The target is peptidyl-prolyl cis-trans isomerase.

Target sequence: MSNELQVVDIQPGNGKEVVKGALITTQYNGFLEDGTKFDSSYDRGRPFQCVIGTGRVIKGWDQGLMGMKVGGKRKLFVPAHLAYGDRQIGAHIKPNSNLIFEIELLEVLTRDD

Starting nanobody, numbered sequentially along the chain: QVQLVESGGGLVQAGGSLRLSCAASGFTFDNAVFNWFRRAPGKEREFVAAINWNEGSTFYTDSVQGRFTISRDHAKNTVSLQMNSLRPEDTAVYYCAAKNLLLSLDGVYWGQGTRVTVSA

Here is the predicted structure of the unmutated complex.
């Protein structure tokens, strides 16, 4: 269980659905298991935009946000092998860190193909 | 265009000090993380130190703890590594690396490296 991605919908969305290759716009907070906030789009004052499902972000996001709909809020527990593995990222994300994300989906844009 | 340029390497006797600098240009430093890595001859790169650009938290590998200090200067867009009490085993090419958005797997940038030689 702790070695698996866990996905909890806090609030269902009613808008456009995340599919592979979509450009998505999110707000999120990222935490270590001990509650330390290591990252936040809210603290940066701008949403985070990424192409999803294509290896452009950590695997836990590529897997965990599939099927989410605009207006939704989702919590992810991301085990280290779906995040940064055994790497040190900055001062806080140590090797084998599991991550927790609280994510709000603001926008989904798809290609015309 | 993102560029990282290291400087400050050289030859120094054991027990001496050097200050490395990493000048960064061409990207927004919003929640960026900066690392120093090093590669000794015939060895893989190893992590040395990290700093979070905004809030200044630092982390060091055990072998340099207490001897090396990583710092950043927001006005000059630089990250520095003060290396004190140098030992022959610190001999390596030192690389600066930066990552601007933690979630994105793109946007990891590397400098060309600066050589540090510590003579016995």
């Amino acid at each position: 269980m702790s070695n698996e991605l866990q996905v909890v919908d806090i609030q269902p969305g009613n808008g456009k659905e995340v599919v592979k290759g979509a450009l998505i716009t999110t707000q999120y907070n990222g935490f270590l298991e001990d509650g330390t906030k290591f990252d936040s789009s809210y603290d940066r004052g701008r949403p985070f935009q990424c192409v999803i499902g294509t290896g452009r972000v950590i695997k836990g996001w590529d897997q965990g946000l599939m099927g989410m709909k605009v207006g939704g809020k989702r919590k992810l527990f991301v085990p280290a092998h779906l995040a940064y593995g055994d790497r040190q990222i900055g001062a806080h994300i140590k090797p084998n860190s599991n991550l927790i994300f609280e994510i709000e989906l603001l926008e989904v844009l798809t290609r015309d193909d | 265009q993102v560029q990282l340029v290291e400087s400050g390497g050289g030859l120094v006797q054991a027990g001496g000090s050097l200050r490395l600098s990493c000048a960064a240009s061409g990207f927004t430093f919003d929640n960026a993380v900066f690392n120093w890595f090093r590669r000794a001859p015939g060895k893989e790169r190893e992590f040395v130190a990290a700093i979070n650009w905004n809030e200044g938290s630092t982390f060091y590998t055990d072998s340099v703890q207490g001897r090396f200090t990583i710092s950043r200067d927001h006005a000059k867009n630089t990250v520095s590594l003060q290396m004190n009490s140098l030992r022959p085993e610190d001999t390596a090419v030192y690389y600066c690396a930066a990552k601007n958005l933690l979630l994105s797997l793109d946007g990891v940038y590397w400098g060309q490296g600066t050589r540090v030689t510590v003579s016995a």

Every verdict on binding, like every structure, comes from prediction rather than measurement.

The first design carries N31M/L103I. In CDR1, N31 hydrogen-bonds to target D39, while L103 in CDR3 fills a hydrophobic target pocket of Y28, F48, I58, W61 and F101. The pair ranks lower, leaving the starting nanobody as the incumbent. M31 trades the hydrogen bond for contact with target R44, and I103 packs against target V57 instead of I58. Either the missing bond or the β-branched shape could be responsible.

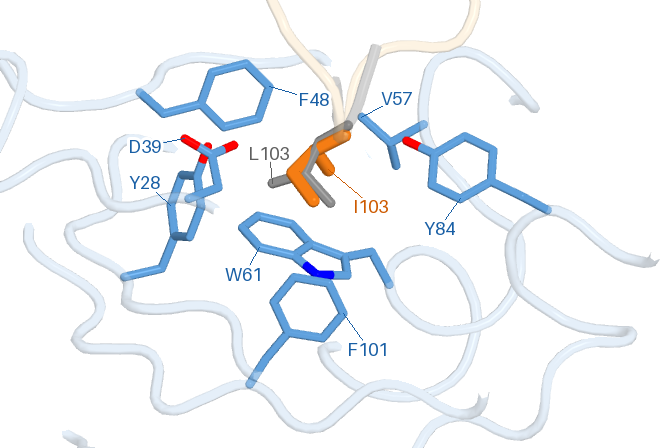
L103I among target Y28, F48, W61 and F101, with the old side chain gray, the new one orange and target residues blue. In every panel, a dashed line is a polar contact in that particular model; some don't hold up in repeat predictions, and the text doesn't count them.

D30N/N52D changes D30, which rests against target R44, and CDR2's N52, which bonds to the target's A91 backbone. It is computed to be strongly unfavorable. D52 keeps that bond and adds one to target H92, whereas N30 loses steady contact, so the missing charge at 30 is the likelier cause.

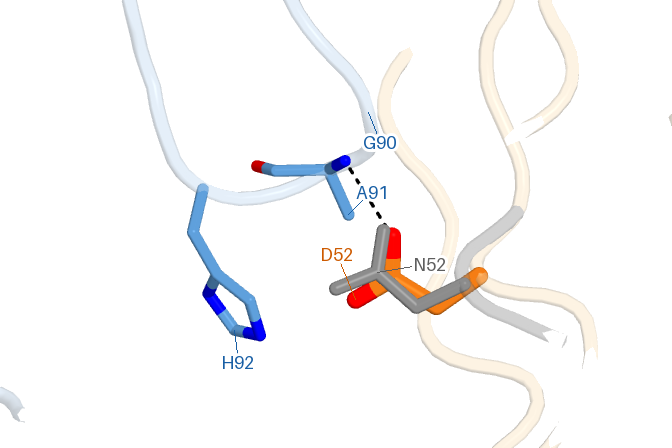
N52D beside target G90, A91 and H92.

F59I/L103A shrinks both the pocket leucine and CDR2's F59, which lies against target Q88, A91 and K94. The prediction is neutral, and the incumbent stays. I59 loses target K94 and A103 only grazes the surface, but the nanobody shifts: L101 takes over L102's contacts with target D39 and Y84, and D30 forms a salt bridge with target R44. That rearrangement may offset the lost packing.

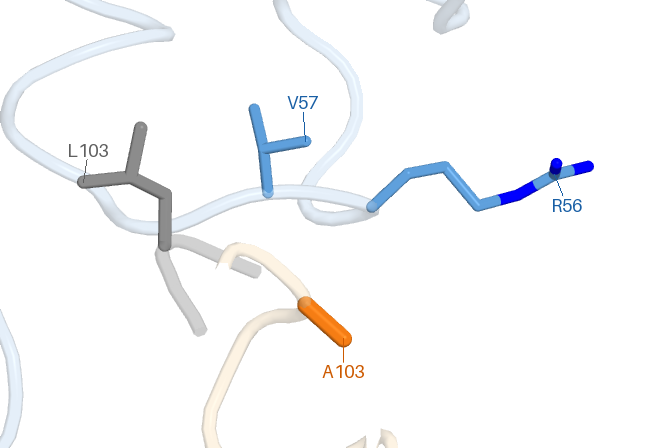
L103A near target R56 and V57, with the old binder superimposed on the new pose.

K99L/V108T alters two CDR3 residues that have no steady target contact. This design underperforms badly in silico. It yields no reliable binding geometry, so contacts cannot explain the loss.

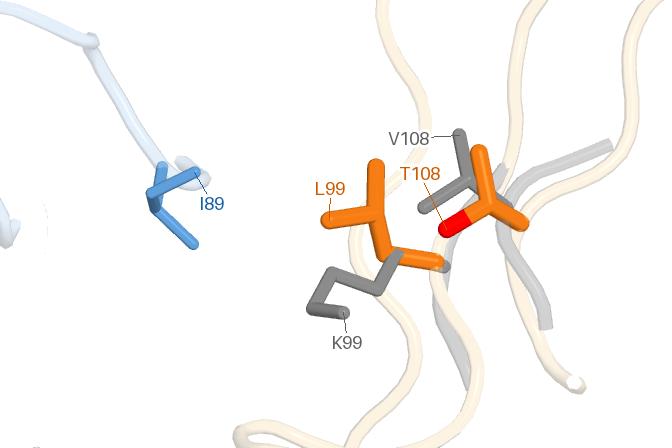
K99L/V108T near target I89, placed on the earlier pose.

In L105V/V108E, the unengaged V108 changes along with L105, which lies along target R56, V57 and I58. The design comes out ahead in the prediction and becomes the incumbent. V105 loses target I58 but keeps its backbone bond to R56, and E108 forms a salt bridge with target R87. The new charge pair plausibly supplies the gain, though it is not tested alone.

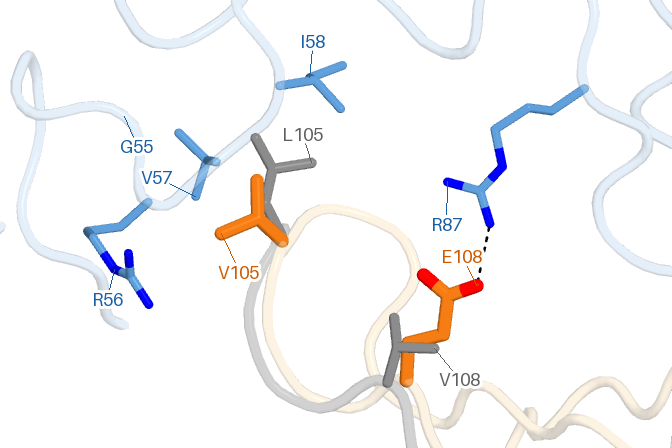
L105V/V108E with target R56, V57, I58 and R87.

E55G/K99L removes a CDR2 hydrogen bond to target H92 and again replaces the unengaged K99. It is predicted to be beneficial, and both mutations carry forward. G55 makes no steady contact, while L99 packs against target Y84 and I89, nonpolar surfaces that should suit leucine better than lysine. CDR3 also rearranges, with L102 replacing L103 against target Y28. Since K99L fared poorly alongside V108T, its effect may depend on the accompanying residues.

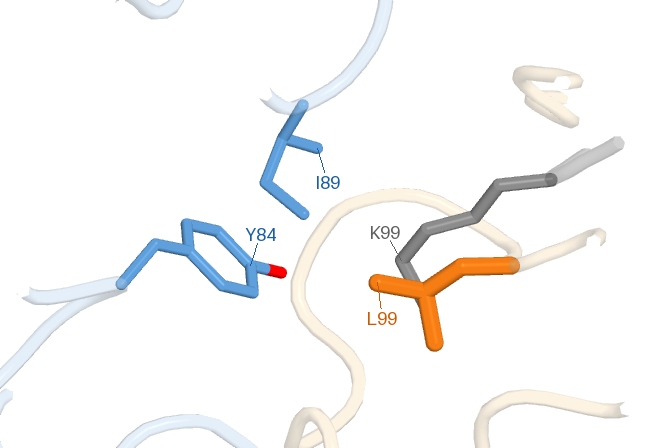
K99L beside target Y84 and I89.

L99K/V105L restores two starting residues, at positions that now touch target Y84 and, for L99, I89 too. It ranks far lower. K99 hardly reaches either, and the pose shifts as L105 returns to target R56, V57 and I58. V33 loses target I89, and N35 its bond to the target's G90 backbone, suggesting that L99 helps seat the nanobody against this loop.

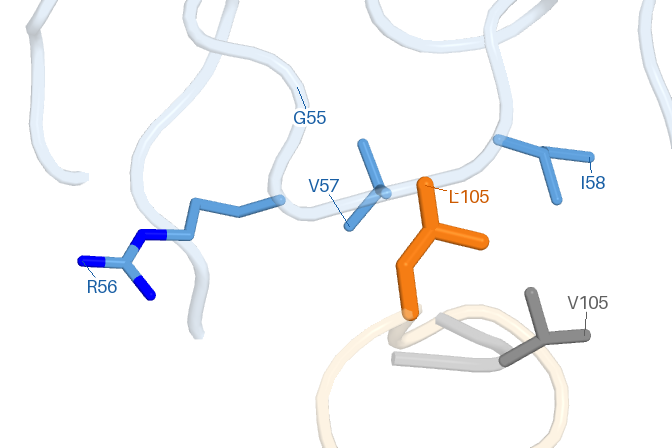
V105L near target R56, V57 and I58, with the old binder superimposed on the new pose.

N52Y/F59I changes the asparagine bonded to target A91 and the ring lying against target Q88, A91 and K94. The result is computed to be highly unfavorable, and no dependable pose emerges. F59I was tolerated in an earlier pairing, so suspicion falls on tyrosine being too bulky at 52.

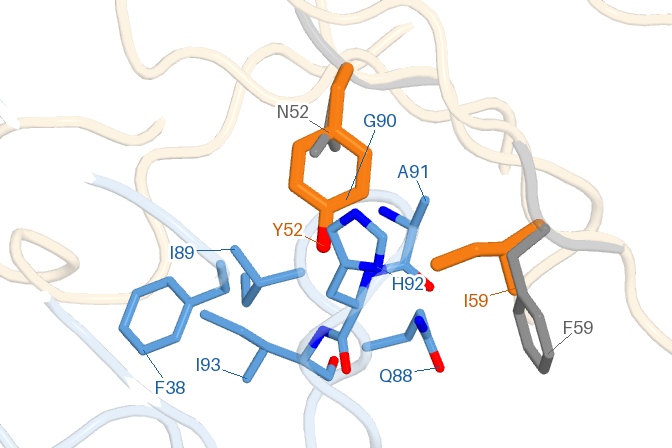
N52Y/F59I along target Q88 to I93, placed on the earlier pose.

Next is L103S/V105L. By now L103 offers only a backbone bond to target Y84, a residue V105 also touches. The design outperforms the incumbent in silico and replaces it. S103 keeps the bond, L105 spans target Y84 and R87, and framework F37 also meets target R87. Position 103, no longer in the pocket, probably has little use for a hydrophobic side chain, while the longer one at 105 may improve packing. V105L's presence here also points to L99K as the liability in the double reversion.

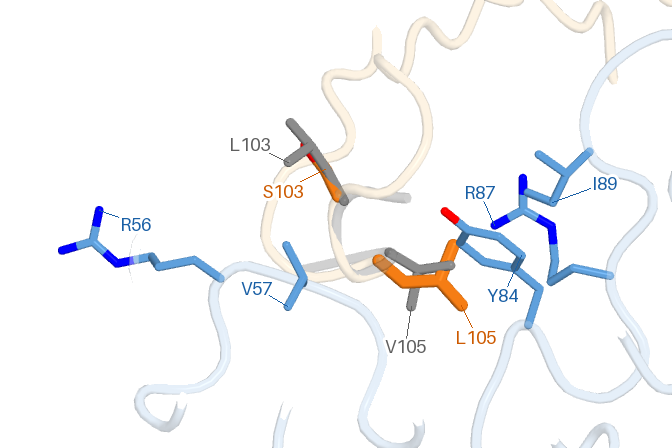
L103S/V105L with target R56, V57, Y84 and R87.

N52D/N54E adds two acids to CDR2, where N52 bonds to target A91 and N54 has no steady partner. It ranks about level and is not kept. D52 preserves the backbone bond and E54 stays unengaged, so the added charge seems to buy nothing.

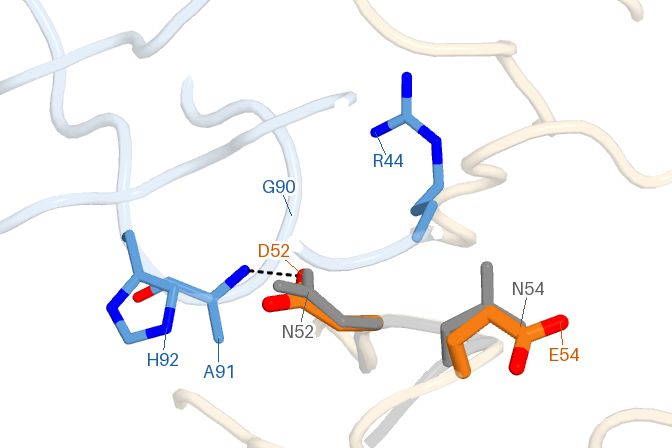
N52D/N54E near target R44, A91 and H92.

S57T/S103D changes a CDR2 serine that skims target A91 and H92, and the serine whose backbone bonds to target Y84. The pair is predicted to be neutral, leaving the incumbent in place. T57 packs against target A91, and D103 retains the bond, as one might expect of a main-chain interaction.

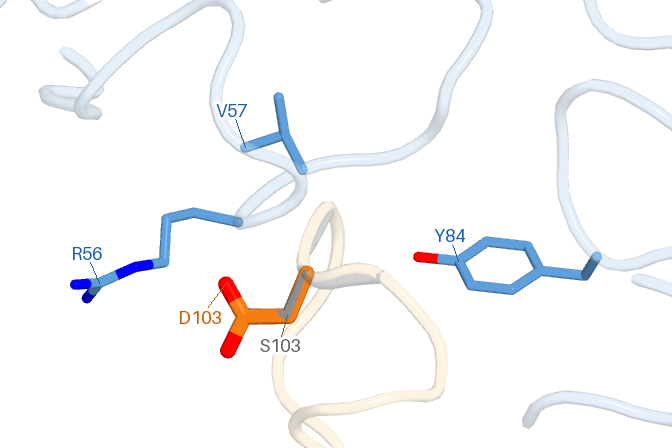
S103D near target R56, V57 and Y84.

S57I/S103N replaces the same serines, beside target A91 and Y84 respectively. It comes out far behind in the prediction. With no trustworthy pose the cause is uncertain, but the tolerance of similarly sized aspartate at 103 makes the bulkier I57 the stronger suspect.

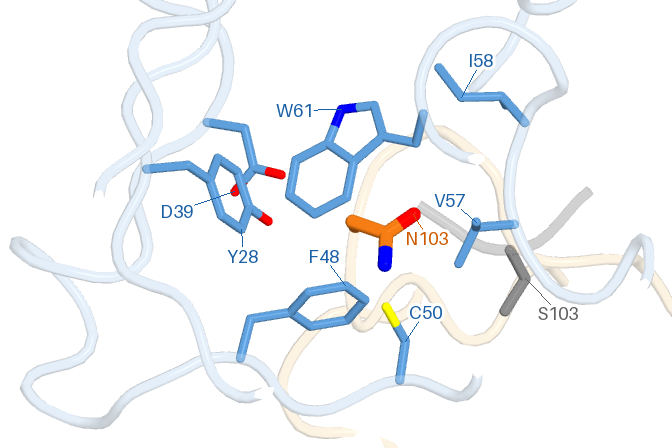
S103N with target Y28, F48, V57 and W61, placed on the earlier pose.

D30S/S103L replaces D30, now salt-bridged to target R46, and returns leucine to the position bonded to target Y84. This is predicted to be strongly deleterious. S30 loses contact, neighboring N31 lets go of target D39 and R44, and L103 makes just the same backbone bond. A loosened CDR1 would fit the earlier D30N result, although the leucine may share the blame.

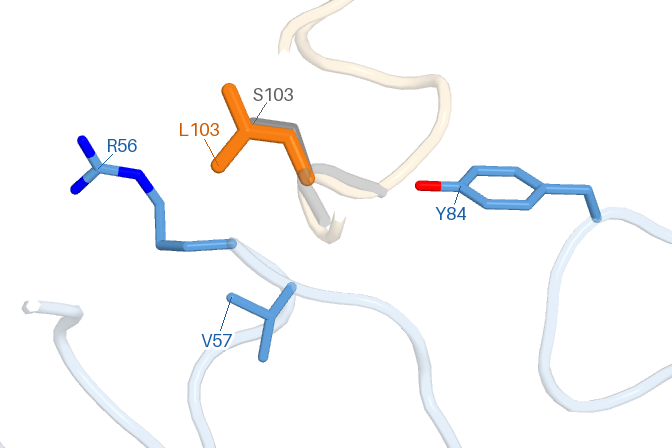
S103L near target R56, V57 and Y84.

N52D/G55D puts aspartates at the contact with target A91 and at the unengaged glycine. The prediction hardly moves, and the incumbent stays. D52 holds the backbone bond, while D55 only brushes target H92. This second neutral pairing for N52D further implicates D30N in the D30N/N52D loss, albeit on a different background.

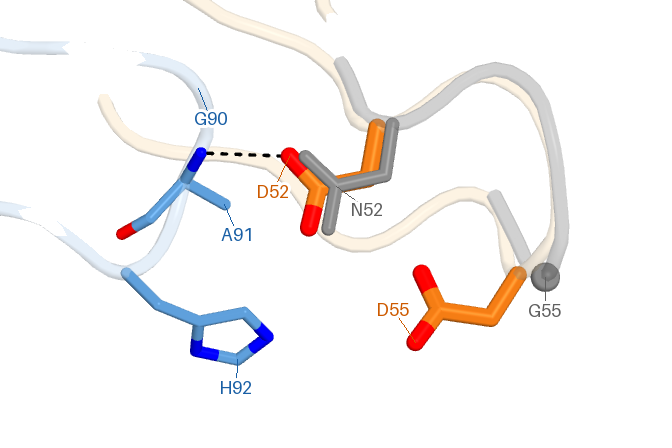
N52D/G55D beside target G90, A91 and H92.

V33I/N35F enlarges two CDR1 residues: V33 lies against target I89 and G90, and N35 bonds to the backbone of target Q88 and G90. The design ranks much lower and cannot be placed with confidence. Phenylalanine cannot make the amide's hydrogen bonds, and either larger side chain could crowd the loop.

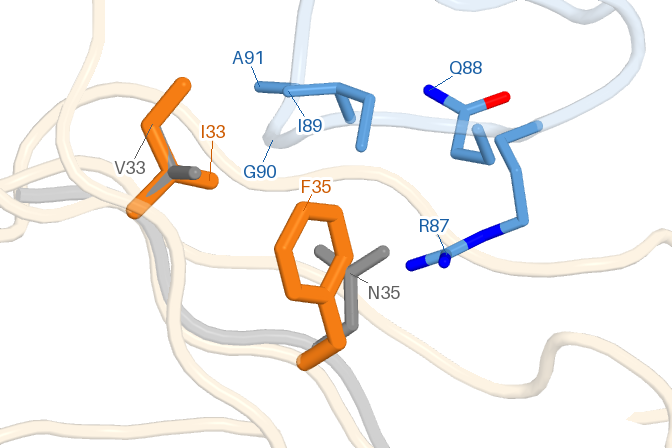
V33I/N35F along target R87 to A91, placed on the earlier pose.

N54Y/S57I changes the unengaged N54 and the serine at the edge of target A91 and H92. It underperforms by a wide margin in silico. The nanobody moves, with Y54 meeting target R44 and R46, and I57 meeting target D39 and D43. These contacts apparently fail to repay the loss of D30's salt bridge and of V33's packing on the target loop.

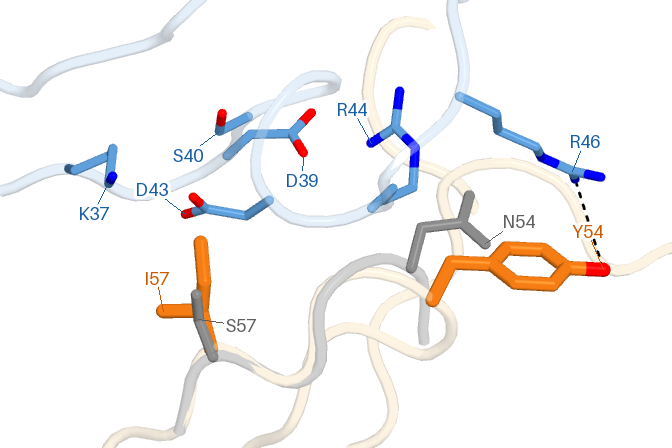
N54Y/S57I near target D39, D43, R44 and R46, with the old binder superimposed on the new pose.

The best design is therefore E55G/K99L/L103S/V108E, with position 105 back to its original leucine. It ranks far higher than the start, and its interface is predicted with confidence.

Final sequence: QVQLVESGGGLVQAGGSLRLSCAASGFTFDNAVFNWFRRAPGKEREFVAAINWNGGSTFYTDSVQGRFTISRDHAKNTVSLQMNSLRPEDTAVYYCAALNLLSSLDGEYWGQGTRVTVSA

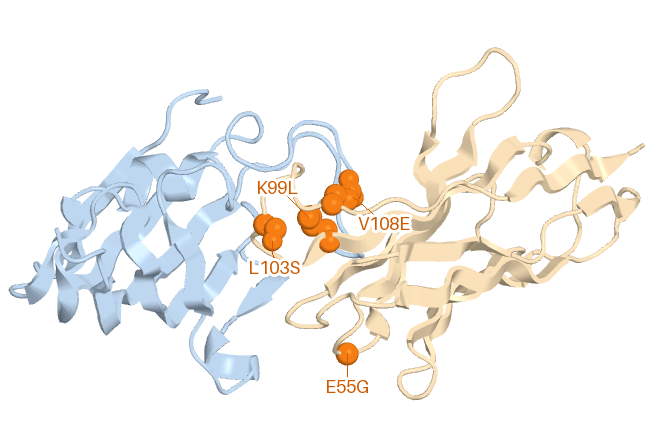
The final complex, with the target pale blue, the binder pale orange and side chains that differ from the start as orange spheres.

The predictions favor a binder that fills the target's Y28/F48/W61/F101 pocket with a hydrophobic side chain, here L102, while gripping the target loop from Y84 to K94. On that loop they favor leucines at binder positions 99, 101 and 105 around target Y84, and an acid at 108 facing target R87. Binder position 103 contributes through its backbone, and serine or aspartate serves. Compact V33, hydrogen-bonding N35 and asparagine or aspartate at 52 let the binder follow the loop closely, while its D30 pairs with a target arginine outside it.

The changes to avoid in the binder appear to be added bulk at 33, 35 or 52, isoleucine at 57, lysine at 99 and loss of the acid at 30. Extra acids in CDR2 bring no predicted gain. Because the mutations all come in pairs, each single-position preference remains an inference.